# Design review of a nanobody against a DUF3791 protein

The target is a DUF3791 domain-containing protein from Prevotellaceae.

Target sequence: MDLTHNIIEYVNCCVGAFANRFKLTLAQSYAYLRRFKGIDFLIDCYAAEHTLSIEDVVEDIMLLCQKNGGRVGC

Starting nanobody, numbered sequentially along the chain: QLQLVESGGGLVQAGGSMRLSCAASGFTDDDRIGWHRQAPGKQRELVAKIRAGKTTYDDSVKGRFTISRDNTKNTVYLQMNSLKVEDTAVYYCAAIVLEPDDSRDYWGQGTQVTVSS

Computed backbone of the complex, before any changes:
Amino acid sequence: MDLTHNIIEYVNCCVGAFANRFKLTLAQSYAYLRRFKGIDFLIDCYAAEHTLSIEDVVEDIMLLCQKNGGRVGC
Amino acid sequence: QLQLVESGGGLVQAGGSMRLSCAASGFTDDDRIGWHRQAPGKQRELVAKIRAGKTTYDDSVKGRFTISRDNTKNTVYLQMNSLKVEDTAVYYCAAIVLEPDDSRDYWGQGTQVTVSS
């Protein structure tokens, strides 16, 4: 299984965890995270982020998206 | 561009103590900083992490290792006590930077810690 496949699965897992944490649908979570650069963050920081608990990762993407104008978690 | 430089590694007897330093060109309060280690033939693993004063440790080092941050020196420390031969590894500092258009992880080059019996 190549690295690109692992990153895709990881992103999907994080989108789901974010949706669950903030009571969003998967579609809402994906659209939000794409709009406010949460998806880009997960890809760009995969090396460090995938070593963290899912709870830590959800906190990181919440904060990153807020820095880009997102309101989820405020 | 964030630069991380680890220092403080070396040779120590089991039961001894050692402090690692990770000097940075700059940190913000939102940065997540951690120490990872990689033993010969093993995968790199997270040891400890800190953000905004909140710390988390791998179970294998709880009660023995302490991560701390000195914001005036842009430096993060790993105090390692009661060292075991199993702690022998290259230790890496890593930072996750939360910036709107420049989010990325940064890694130092590593410092060797060798624990002898």

All structures and outcomes here are computed predictions, untested by experiment.

Step 1. The binder takes three substitutions: arginine 32 to tyrosine in CDR1, arginine 51 to leucine in CDR2 and leucine 98 to aspartate in CDR3. Both arginines form salt bridges with target Glu59 and Asp60, Arg32 also pairs with target Asp56, and Leu98 rests against target Phe41, Leu63 and Lys67. Predicted binding is greatly reduced, and no reliable pose emerges. Removing two positive charges from an acidic patch while putting a carboxylate against hydrophobic side chains is the likely cause.

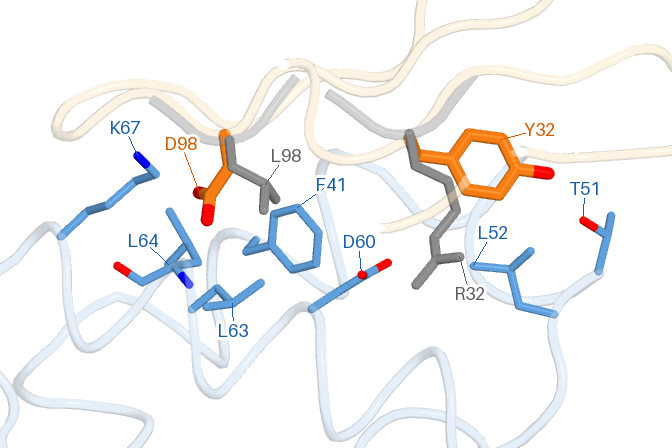
Leucine 98 to aspartate and arginine 32 to tyrosine are overlaid on the earlier pose near target Phe41, Asp60 and Leu63, with old side chains gray, new ones orange and target residues blue. In every panel, a dashed line is a polar contact in that particular model; a bond that most other predictions lack is treated as absent in the text.

Step 2. The starting binder receives aspartate 30 to arginine (CDR1), lysine 49 to arginine (CDR2), and aspartate 101 to serine and serine 103 to arginine (CDR3). The first three original residues pair with target Lys67, Asp56 and Lys37 respectively, while Ser103 touches target Phe41. The set is predicted to be very damaging, leaving the binder's placement uncertain. Repulsion between binder Arg30 and target Lys67 may contribute, though no substitution is isolated.

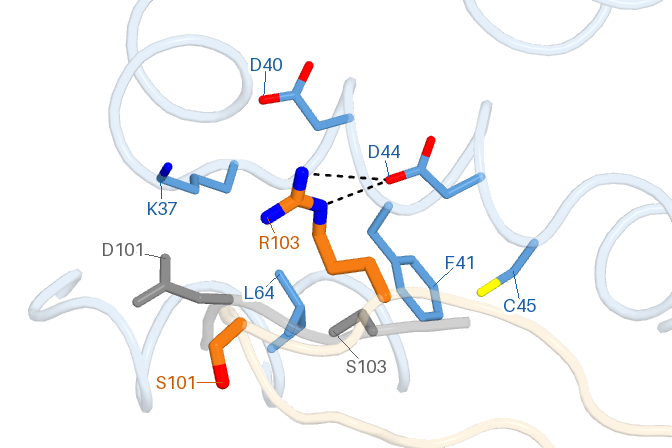
Serine 103 to arginine and aspartate 101 to serine appear near target Lys37, Phe41 and Asp44.

Step 3. Binder arginine 32 goes to lysine, proline 100 in CDR3 to phenylalanine and serine 103 to isoleucine. Arg32 spans target Asp56, Glu59 and Asp60, Pro100 lies against target Lys67, and Ser103 meets target Phe41. The modelled interface deteriorates sharply, with no dependable pose to inspect. Lysine keeps the charge but may not engage several carboxylates as arginine's broad guanidinium does, and the bulkier CDR3 may also fit poorly.

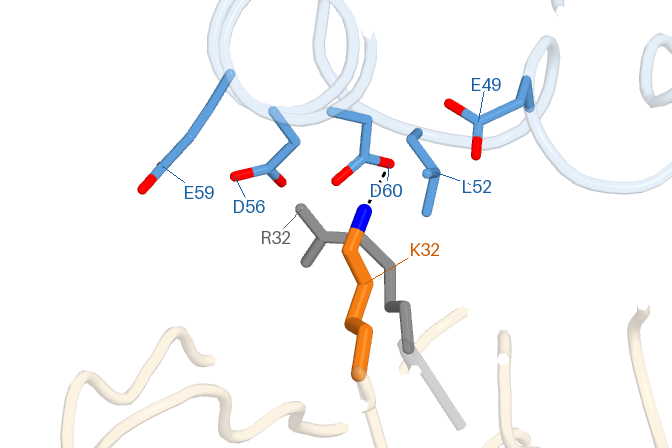
Arginine 32 to lysine is shown with target Asp56, Glu59 and Asp60.

Step 4. This step changes binder glycine 53 to aspartate in CDR2, and arginine 104 to serine and aspartate 105 to glutamate in CDR3. Gly53 has no stable contact, Arg104 grazes target Cys45, and Asp105 sits against target Cys45 and Ala48, hydrogen bonding to the latter's backbone. Predicted binding is essentially unchanged, so the starting design stays. Glu105 keeps those contacts and adds target Ala47, suggesting that either carboxylate can serve. Elsewhere, binder Asp101 trades its bridge to target Lys37 for a backbone hydrogen bond to target Asn68, and binder Arg51 loses its packing against target Glu59.

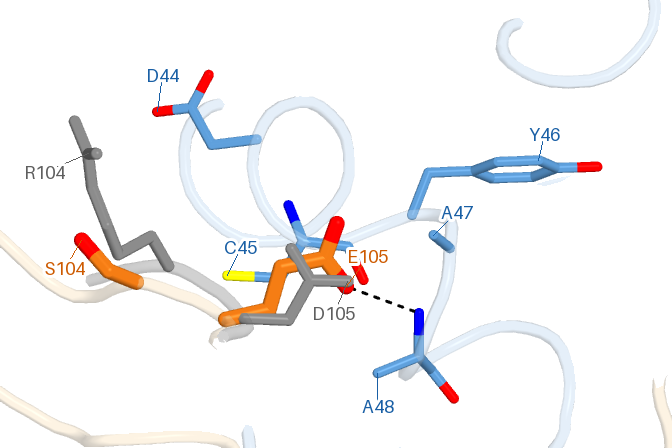
Aspartate 105 to glutamate and arginine 104 to serine are drawn beside target Cys45, Ala47 and Ala48.

Step 5. The sole substitution is binder serine 103 to valine, at a position touching target Phe41. It is expected to reduce affinity and is dropped. Val103 reaches both Phe41 and Leu64 of the target, so lost contact does not explain the result. The loop may prefer a small, polar residue here.

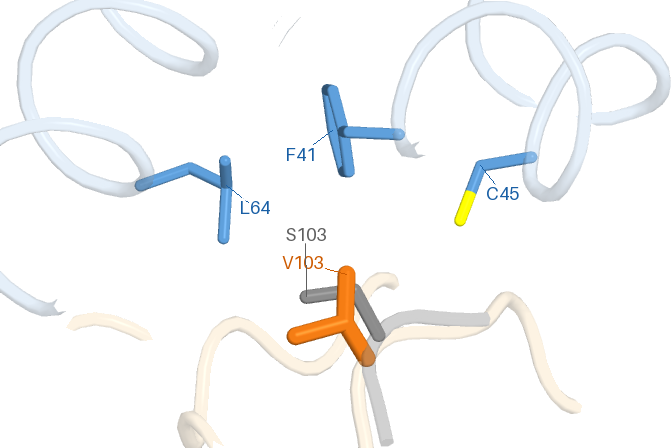
Serine 103 to valine is shown among target Phe41, Cys45 and Leu64.

Step 6. Binder arginine 51 changes to leucine, proline 100 to tyrosine and aspartate 105 to phenylalanine. On the target, Arg51 pairs with Glu59 and Asp60, Pro100 touches Lys67, and Asp105 bonds to the Ala48 backbone. Predicted binding falls steeply, and the binder cannot be placed with confidence. Neither Leu51 nor Phe105 can reproduce the original polar interactions, which plausibly contributes.

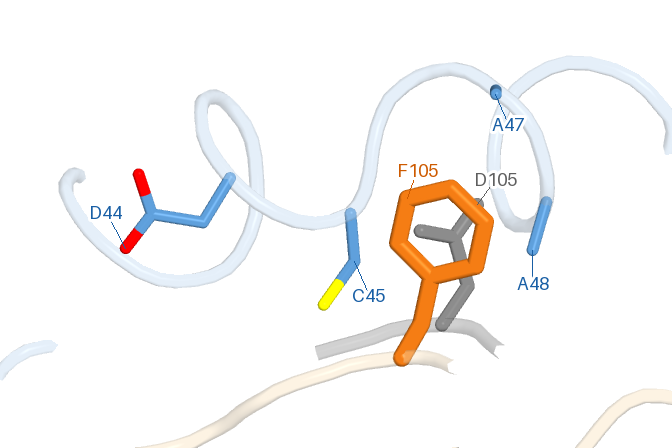
Aspartate 105 to phenylalanine appears with target Cys45, Ala47 and Ala48.

Step 7. Binder aspartate 101, which forms a salt bridge with target Lys37, goes to glutamate. The substitution is predicted to be tolerated, without benefit, and is not carried forward. Glu101 makes the same bridge, probably because the flexible lysine accommodates the extra length.

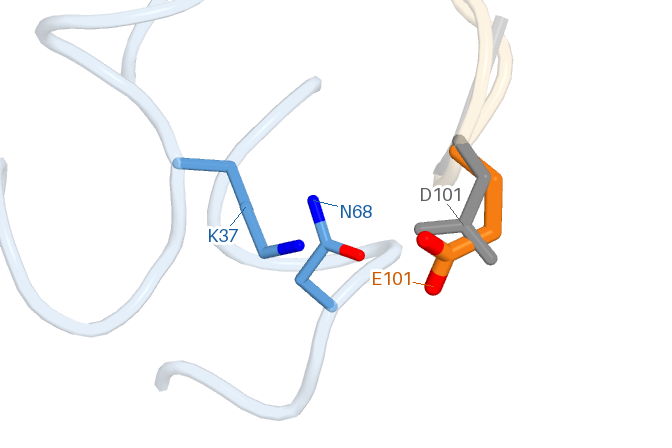
Aspartate 101 to glutamate is drawn with target Lys37 and Asn68.

Step 8. The binder substitutions are arginine 51 to tyrosine, proline 100 to glutamine and arginine 104 to glutamine. On the target, Arg51 engages Glu59 and Asp60, Pro100 meets Lys67, and Arg104 brushes Cys45. The modelled interface deteriorates, leaving the start as the best design so far. Tyr51 now leans on target Leu63 and Gln100 on target Asn68, while binder Arg32 settles against target Asp60 and leaves Leu52 and Asp56. Weaker charge pairing across the acidic patch is a likely reason.

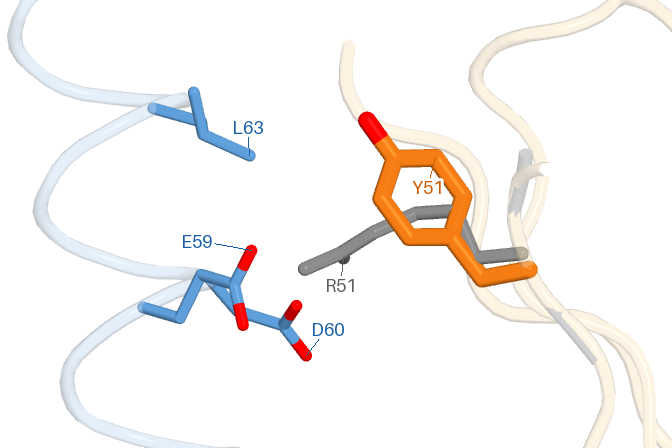
Arginine 51 to tyrosine is shown near target Glu59, Asp60 and Leu63.

Step 9. In the binder's CDR3, glutamate 99 changes to arginine; the glutamate makes only glancing contact with target Leu64. This is expected to enhance affinity, and the variant becomes the best design so far. Arg99 has no lasting target contact, while binder Ser103 gains contact with target Leu64 and binder Asp101 loses its bridge to target Lys37. These contacts do not clearly explain the gain, but a more positive binder may suit this acidic target.

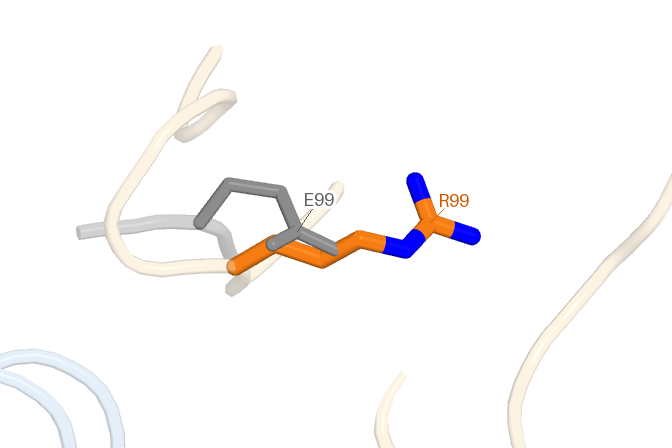
Glutamate 99 to arginine is shown, with no target residue near enough to draw.

Step 10. Binder alanine 52 in CDR2 goes to glycine, arginine 99 to alanine, proline 100 to valine and serine 103 to proline. Ala52 and Arg99 have no regular target partner, whereas Pro100 touches target Lys67 and Ser103 target Leu64. Predicted binding is reduced, and the set is discarded. On the target, Val100 retains Lys67, Pro103 meets Phe41 and Leu64, and Ala99 skims Leu64. With contacts preserved, the cost may lie in lost positive charge or altered loop geometry.

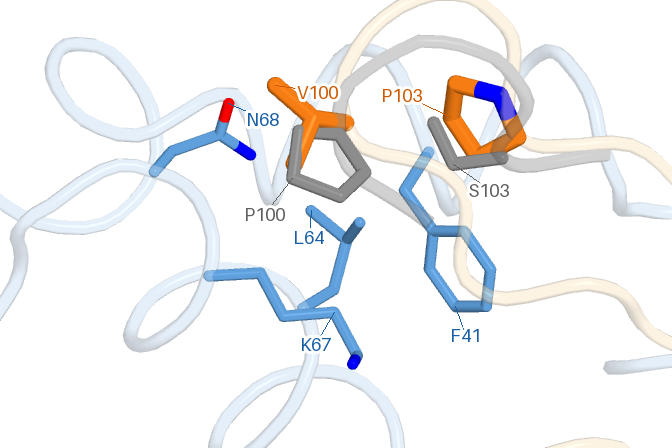
Serine 103 to proline and proline 100 to valine appear with target Phe41, Leu64 and Lys67.

Step 11. The binder takes threonine 28 to serine in CDR1, with alanine 52 to glycine and threonine 56 to serine in CDR2. None of the old residues consistently touches the target. The combination is predicted to be advantageous, and all three are carried forward. The new residues make no stable contact either, so contacts offer no explanation; smaller side chains might help the loops settle.

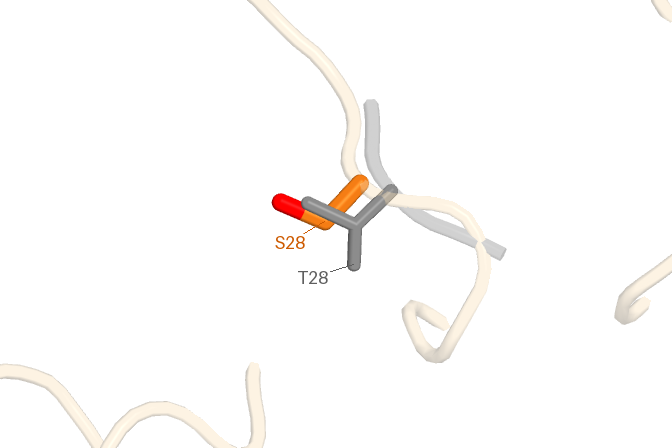
Threonine 28 to serine is shown, with no target residue within drawing range.

Step 12. Binder serine 103 changes to proline on its own. In the best design so far, this serine lightly touches target Phe41, Asp44, Cys45 and Leu64. The modelled interface deteriorates, so serine stays. Like valine, proline sits more fully against target Phe41 and Leu64, again suggesting that serine's polarity or backbone freedom matters more than added hydrophobic contact.

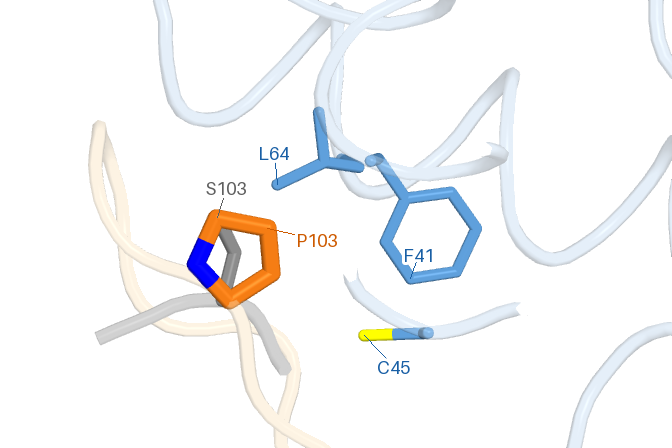
Serine 103 to proline is drawn beside target Phe41, Cys45 and Leu64.

Step 13. This step changes binder proline 100 to leucine, arginine 104 to leucine and aspartate 105 to tyrosine. On the target, Pro100 contacts Lys67, Arg104 grazes Cys45, and Asp105 touches Cys45 and bonds to the Ala48 backbone. The set is expected to reduce affinity greatly and yields no trustworthy pose. As in step 6, an aromatic ring at binder position 105 may disrupt the backbone hydrogen bond, although both steps also replace Pro100 and remove an arginine.

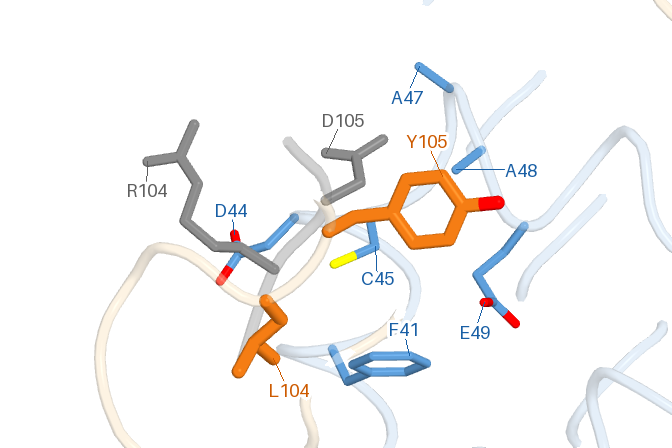
Aspartate 105 to tyrosine and arginine 104 to leucine are shown near target Cys45, Ala47 and Ala48.

Step 14. Binder aspartate 30 goes to threonine, isoleucine 96 in CDR3 to aspartate, proline 100 to glutamine and aspartate 105 to methionine. Asp30 and Pro100 contact target Lys67, Ile96 covers target Phe41, Ala48 and Glu49, and Asp105 bonds to target Ala48. The combination is predicted to be severely damaging. The pose shifts: Asp96 and Met105 have no stable contact, Thr30 only brushes target Leu63 and Lys67, and Gln100 lands on target Phe41. Binder Arg104 gains a bridge to target Glu49, but binder Arg32 loses those to target Asp56 and Glu59. A carboxylate at position 96, facing a hydrophobic and acidic surface, is one plausible cause.

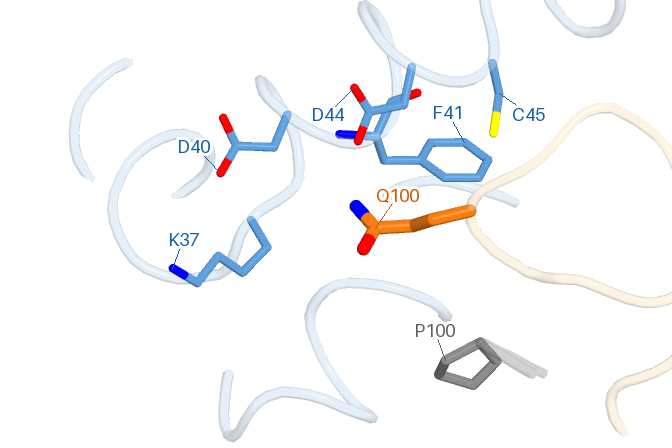
Proline 100 to glutamine appears near target Lys37, Phe41 and Asp44, with the old binder overlaid on the new pose.

Step 15. The binder substitutions are arginine 99 to glutamate, aspartate 101 to glycine and aspartate 105 to glutamate. Of the old residues, only Asp105 holds a steady contact, with target Cys45 and Ala48. Predicted binding is much reduced, and the step 11 design stands. On the target, Glu105 keeps those contacts and adds Ala47, the Gly101 backbone bonds to Asn68, and Glu99 grazes Leu64. The contacts do not account for the loss. Reversing step 9 probably contributes, but may not explain its size.

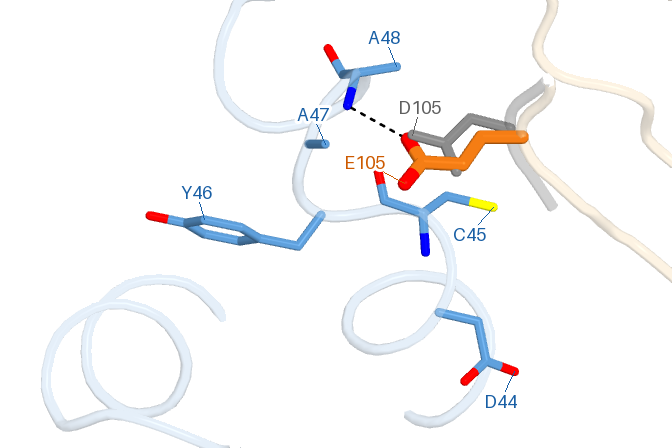
Aspartate 105 to glutamate is drawn with target Cys45, Ala47 and Ala48.

Step 16. Binder isoleucine 33 in CDR1 changes to valine, glycine 53 to aspartate, aspartate 101 to glycine and arginine 104 to glycine. Arg104 brushes target Cys45, and the others have no persistent contact. The modelled interface improves, and all four substitutions are kept. Gly104 still only skims target Cys45 and the rest gain no partner, so contacts leave the gain unexplained. The glycines may let CDR3 seat more easily, but none of the four is isolated.

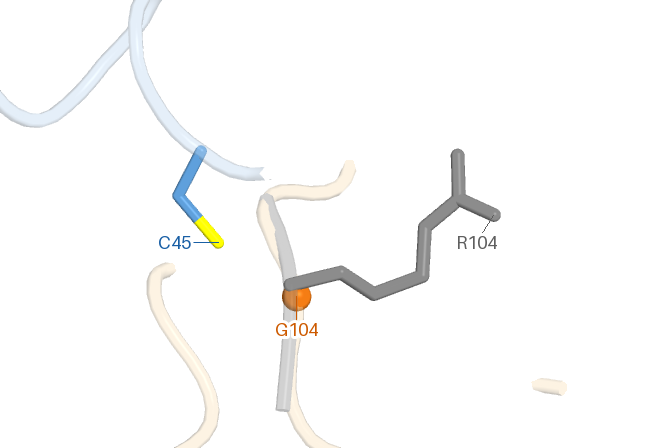
Arginine 104 to glycine is shown beside target Cys45.

The best design overall combines steps 9, 11 and 16. Its interface is confidently modelled and its predicted binding is greatly improved over the start, although none of its substituted residues makes a firm target contact.

Final sequence: QLQLVESGGGLVQAGGSMRLSCAASGFSDDDRVGWHRQAPGKQRELVAKIRGDKTSYDDSVKGRFTISRDNTKNTVYLQMNSLKVEDTAVYYCAAIVLRPGDSGDYWGQGTQVTVSS

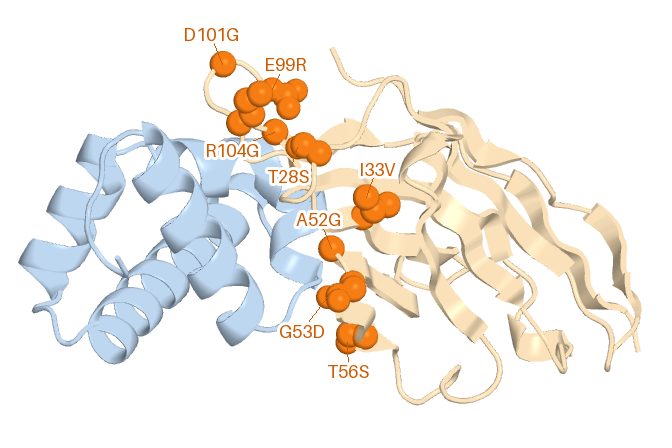
The whole final complex shows the target in pale blue, the binder in pale orange and the side chains that differ from the start as orange spheres.

The predictions favor a binder that meets the target's acidic helix face with positive side chains: binder Arg32, Lys49 and Arg51 against target Asp56, Glu59 and Asp60. They also favor aliphatic residues at binder Ile96 and Leu98, around target Phe41, and a carboxylate at binder position 105 to bond with the target Ala48 backbone. Binder Asp30 and Pro100 hold target Lys67, while framework His36 and Leu46 rest on target Thr51 and framework Trp107 on target Ala47 and Ala48. These preferences are inferred from modelled contacts and combined substitutions. Single substitutions support two more: arginine over glutamate at binder position 99, and serine over valine or proline at 103. The predictions argue against removing the bridging arginines, putting acids at binder positions 96 or 98, replacing Pro100, or placing large hydrophobic residues at 105. They favor keeping this contact core and varying the loop positions around it.